Scientist: What is the starting design, and how does it sit on its target?

The target is a BlaI/MecI/CopY family transcriptional regulator from Dubosiella: MKILTGREFEVMKVIWDANKSLSAGEIQNKLPDLSIYSVQQVLRKLLKDGFVYIEKSKIQVKALTRFFAPVIKESDYVHSFISPQSSFEIASWLIQETQDKEAIQRIEKLIREKKKEWESLDE

The binder is a nanobody, numbered sequentially rather than by an antibody scheme: EVQLVESGGGLVQPGGSLRLSCAASGSLKNILFEAWYRQAPGKGRELVAGIRRDGDTHYADSVKGRFTISRDNAKNTLYLQMNSLRPEDTAVYYCAFYEWDKSRGKIYKYWGQGTLVTVSS

Colleague: Nothing here is measured; all structures and effects on binding are computed. The binder's Leu32 and Phe33 in CDR1 rest on target Ile72 and Tyr53, and its framework Leu47 meets Tyr53 and Glu55. In CDR2, Arg53 pairs with target Asp76, while Asp54 and Asp56 pair with Lys73. From CDR3, Tyr98 touches target Val71, Trp100 reaches Met1 and Ser80, and Ile107 lies against Gly50 and Phe51. This is the first template, the best design so far, on which swaps are made.

Scientist: What does Y98R/I107V do in CDR3?

Colleague: It is predicted to impair binding severely. The binder has no reliable placement, so new contacts can't be read. One swap puts a charge where a ring met target Val71, and the other shortens the side chain against Phe51. Either could be responsible, and neither is kept.

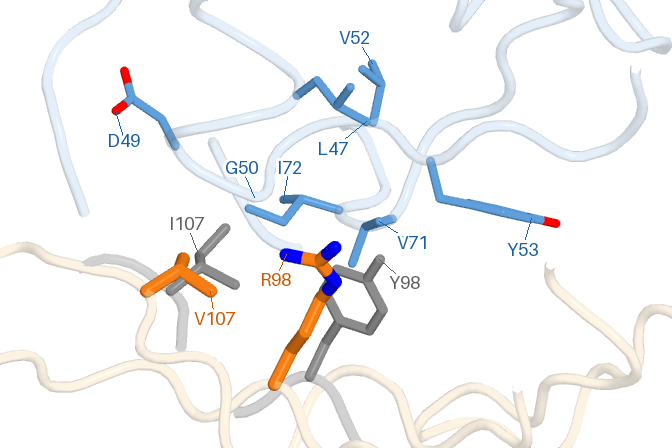
Y98R/I107V near target Gly50, Tyr53, Val71 and Ile72, with old side chains gray, new ones orange and target residues blue. Each close-up shows one of several predicted models, with close polar atoms joined by dashes; only those that persist from model to model count as bonds in the text.

Scientist: How about D54S in CDR2?

Colleague: A predicted loss, so the template stands. Binder Asp54 forms a salt bridge with target Lys73, which neutral serine cannot do. That may matter in this template, but the new pose is too uncertain to confirm it.

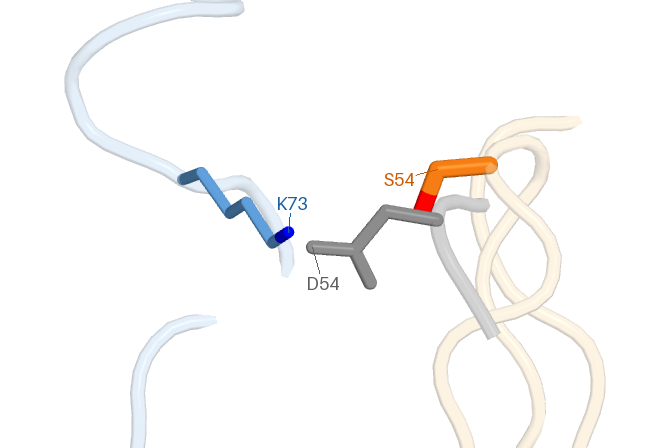
D54S beside target Lys73.

Scientist: And I107T in CDR3?

Colleague: It is predicted to destabilize the complex greatly and is dropped. Threonine is branched like isoleucine, but smaller and polar. No dependable pose emerges, so it is only an inference that target Gly50 and Phe51 need isoleucine's fuller hydrocarbon surface.

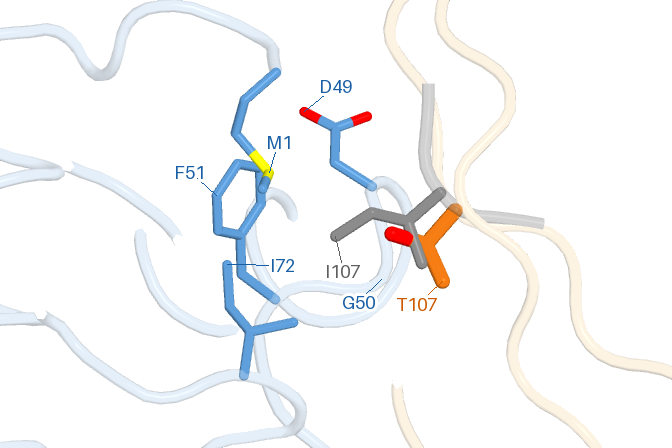
I107T near target Gly50, Phe51 and Ile72.

Scientist: What happens with G105V, in the same loop?

Colleague: It is predicted to improve binding. Glycine offers just a backbone hydrogen bond to target Lys2, whereas valine nestles against Met1, Lys2 and Phe81. Binder Trp100 also leaves Met1, settles on target Ile72 and Tyr77, and hydrogen-bonds to Ser80. The added nonpolar bulk probably helps seat the whole loop. This design becomes the template.

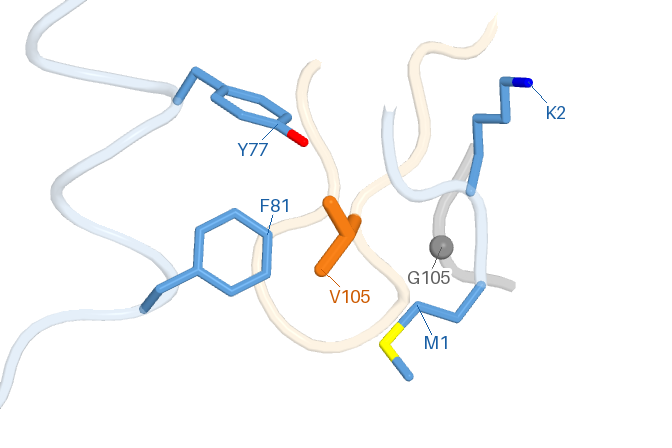
G105V with target Met1, Lys2, Tyr77 and Phe81.

Scientist: What about R52H in CDR2?

Colleague: A predicted gain, carried forward alongside G105V. Histidine preserves arginine's hydrogen bonds to the backbone of target Pro70 and Val71, and also leans on Lys73. A compact, mostly neutral ring may suit that lysine better than a long cation. Elsewhere, binder Phe33 picks up target Val71 and binder Lys106 reaches Asp49, though other contacts disappear, including Val105's with target Met1.

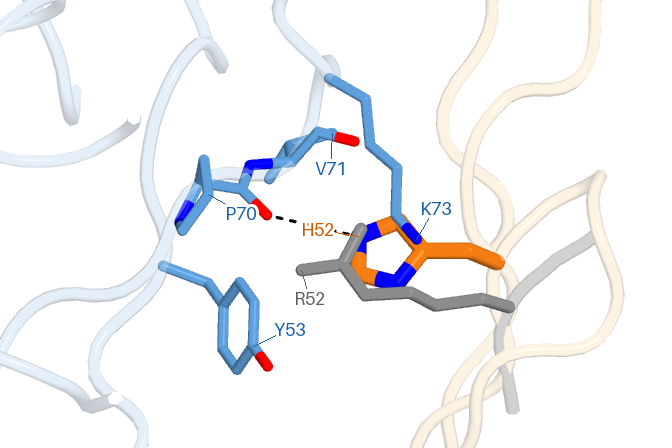
R52H with target Tyr53, Pro70, Val71 and Lys73.

Scientist: D56K reverses a charge in CDR2. How does it fare?

Colleague: Predicted binding is essentially unchanged, and the template stays. The salt bridge to target Lys73 goes, and the new lysine finds no lasting partner. The bridge seems dispensable here, perhaps because binder Asp54 still serves Lys73, or because binder His58 gains a hydrogen bond to target Glu55.

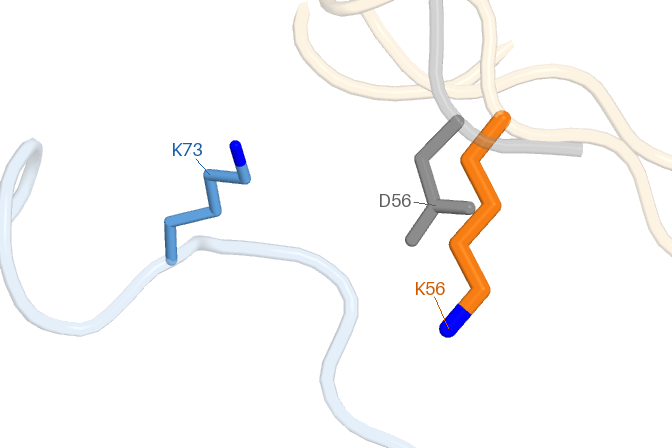
D56K beside target Lys73.

Scientist: And D54S on the current template?

Colleague: This time it comes out level in silico, and it isn't adopted. Serine gives up the salt bridge but still touches target Lys73, and binder Asp56 now lies against that lysine too. The same swap was a predicted loss on the starting design, so its cost appears to depend on the surrounding residues.

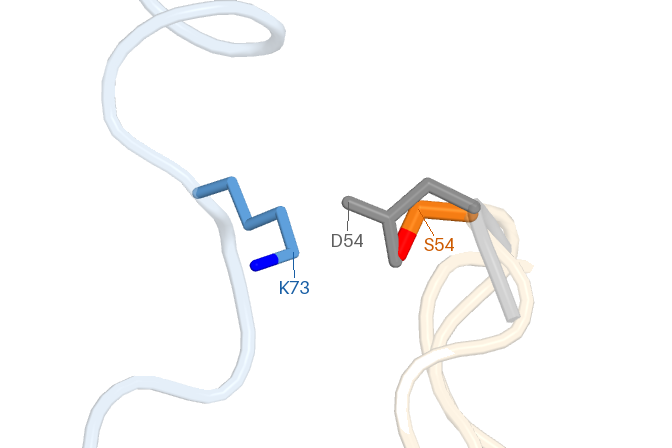
D54S next to target Lys73.

Scientist: What does D56Y/H58L do in that loop?

Colleague: It makes no appreciable difference to predicted binding, so the template holds. Tyrosine forfeits the bridge to target Lys73 and makes no stable contact. Leucine rests on target Tyr53 and Glu55, which histidine only grazed. The swaps might offset each other, or both might matter little.

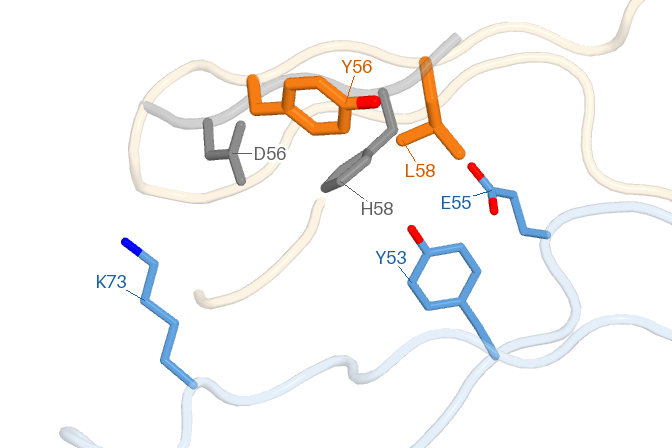
D56Y/H58L with target Tyr53, Glu55 and Lys73.

Scientist: How about L32F/I107F, in CDR1 and CDR3?

Colleague: That design underperforms badly in silico and is set aside. Binder Phe32 keeps leucine's contacts with target Ile72 and Asp76. In the template, binder Ile107 fits against Gly50, Phe51, Val71 and Ile72, with a backbone hydrogen bond to Asp49, but Phe107 reaches only Met1. The binder moves, losing its Phe33 contact with target Tyr53 and its Arg53 bridge to Asp76. Position 107 looks the likelier cause, though the pair can't establish that.

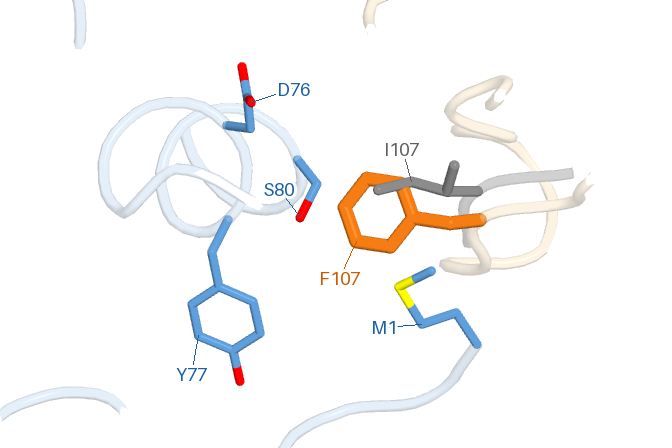
I107F with target Met1, Asp76, Tyr77 and Ser80, the old binder laid onto the new pose.

Scientist: What about F33G in CDR1?

Colleague: It is predicted to diminish binding sharply, so phenylalanine stays. Glycine removes the ring covering target Tyr53 and Val71 and may loosen the backbone too. Losing that cover is a plausible cause, but the binder can't be placed with any certainty.

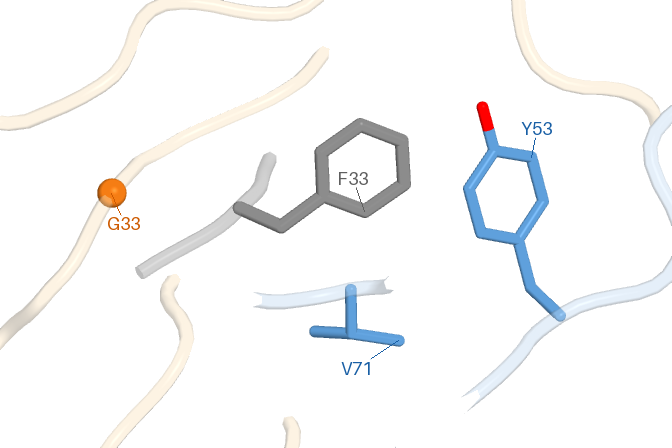
F33G with target Tyr53 and Val71.

Scientist: And I107F by itself?

Colleague: A large predicted loss, and it is discarded. Of isoleucine's target partners, phenylalanine retains only Ile72. The binder again shifts, pulling its Phe33 off target Tyr53 and its Leu47 off Glu55. So this swap does harm without L32F. Taken with I107T, it suggests that this site selects for shape as well as nonpolar character.

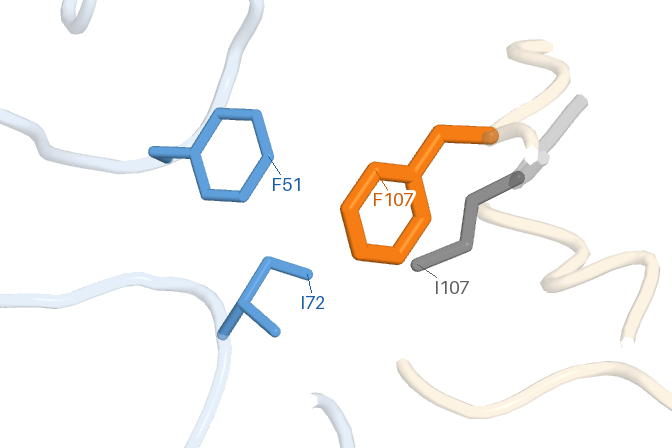
I107F with target Phe51 and Ile72, the old binder laid onto the new pose.

Scientist: What comes of Y98W in CDR3?

Colleague: It is predicted to impair binding, and the template keeps tyrosine. Both rings touch target Val71, but with tryptophan, binder Ile107 loses its own contact there. The larger ring may crowd its neighbor.

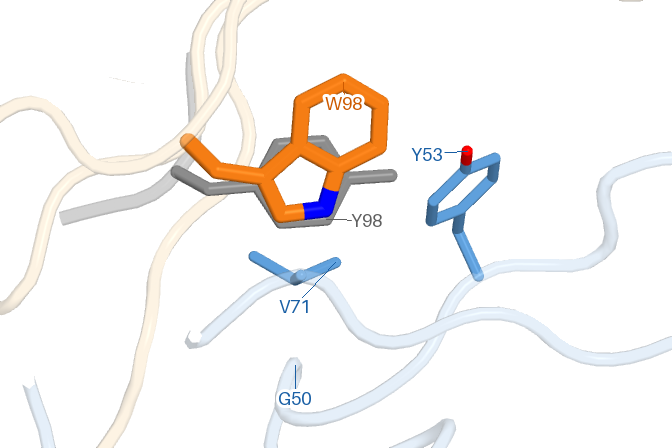
Y98W with target Gly50, Tyr53 and Val71.

Scientist: And L32M in CDR1?

Colleague: The predicted effect is neutral, and it isn't carried forward. Methionine meets target Ile72 and Asp76 just as leucine does, so a flexible nonpolar chain of similar size seems to do the same job.

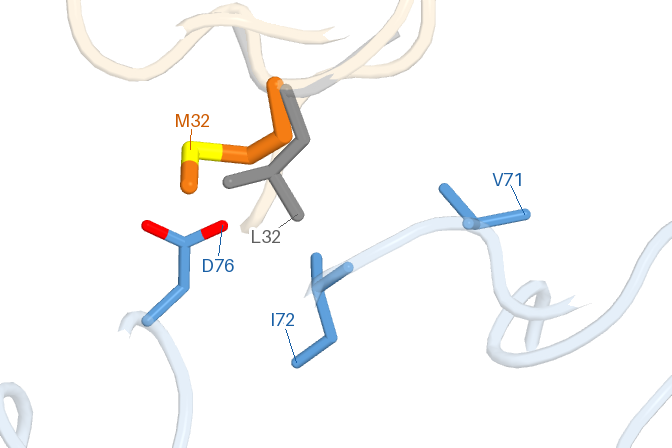
L32M with target Val71, Ile72 and Asp76.

Scientist: How does L32I/H58R fare, across CDR1 and CDR2?

Colleague: It is predicted to boost binding and becomes the template. Isoleucine keeps target Ile72 and trades Asp76 for Val71, a more natural partner for a hydrocarbon. Arginine forms a salt bridge with target Glu55, which histidine hardly reached. Both changes look useful, but neither appears alone, so the credit can't be divided.

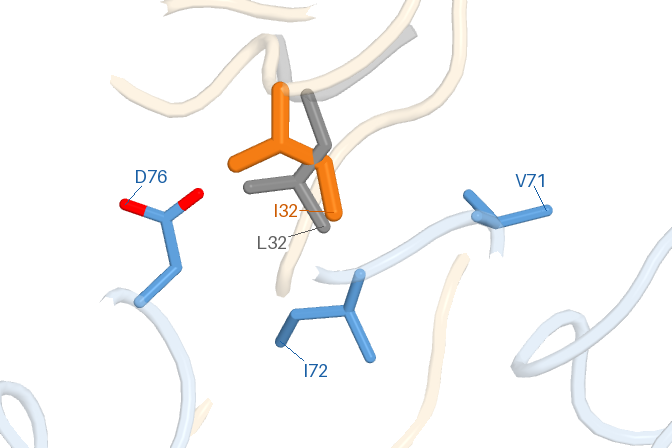
L32I with target Val71, Ile72 and Asp76.

Scientist: What does F33Y do in CDR1?

Colleague: It is predicted to destabilize the complex strongly and isn't kept. Tyrosine still touches target Val71 but no longer rests on Tyr53. Binder Leu47 loses target Glu55, although binder Arg58 gains a hydrogen bond to Tyr53. The added hydroxyl may fit poorly here; as with glycine, the ring's contact with Tyr53 seems to be what is missed.

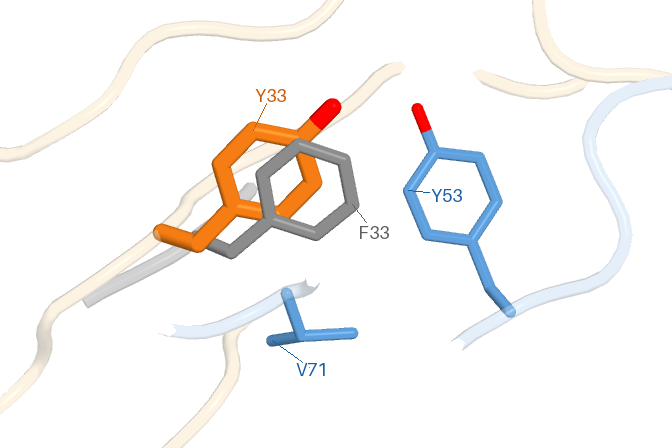
F33Y with target Tyr53 and Val71.

Scientist: Which design is best overall?

Colleague: The one carrying L32I/R52H/H58R/G105V, which far outperforms the start in silico and has a confidently modelled interface: EVQLVESGGGLVQPGGSLRLSCAASGSLKNIIFEAWYRQAPGKGRELVAGIHRDGDTRYADSVKGRFTISRDNAKNTLYLQMNSLRPEDTAVYYCAFYEWDKSRVKIYKYWGQGTLVTVSS

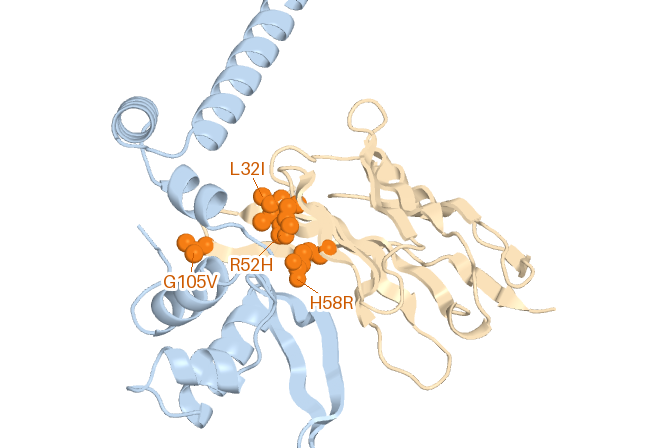
The whole final complex, target pale blue and binder pale orange, with the L32I/R52H/H58R/G105V side chains as orange spheres.

Scientist: So what does this target want from a binder?

Colleague: The predictions favor closely fitted nonpolar contact across target Gly50, Phe51, Tyr53, Val71 and Ile72. On the binder, that means isoleucine at 107, phenylalanine at 33 and tyrosine rather than tryptophan at 98. They prefer valine to glycine at 105, with Trp100 lying against target Tyr77, Ser80 and Phe81, and histidine to arginine at 52, bonding to the target backbone. Position 32 accepts leucine, methionine or isoleucine.

Around that core, the favored design matches charges: binder Arg53 with target Asp76, Arg58 with Glu55, and Asp54 and Asp56 with Lys73. Arg53 is never varied, and Arg58's predicted benefit is seen only together with Ile32. Either aspartate appears replaceable singly once Val105 and His52 are present. What the predictions disfavor most is disturbing the core, so avoid a polar or aromatic residue at 107, removing or hydroxylating the ring at 33, and pairing arginine at 98 with valine at 107.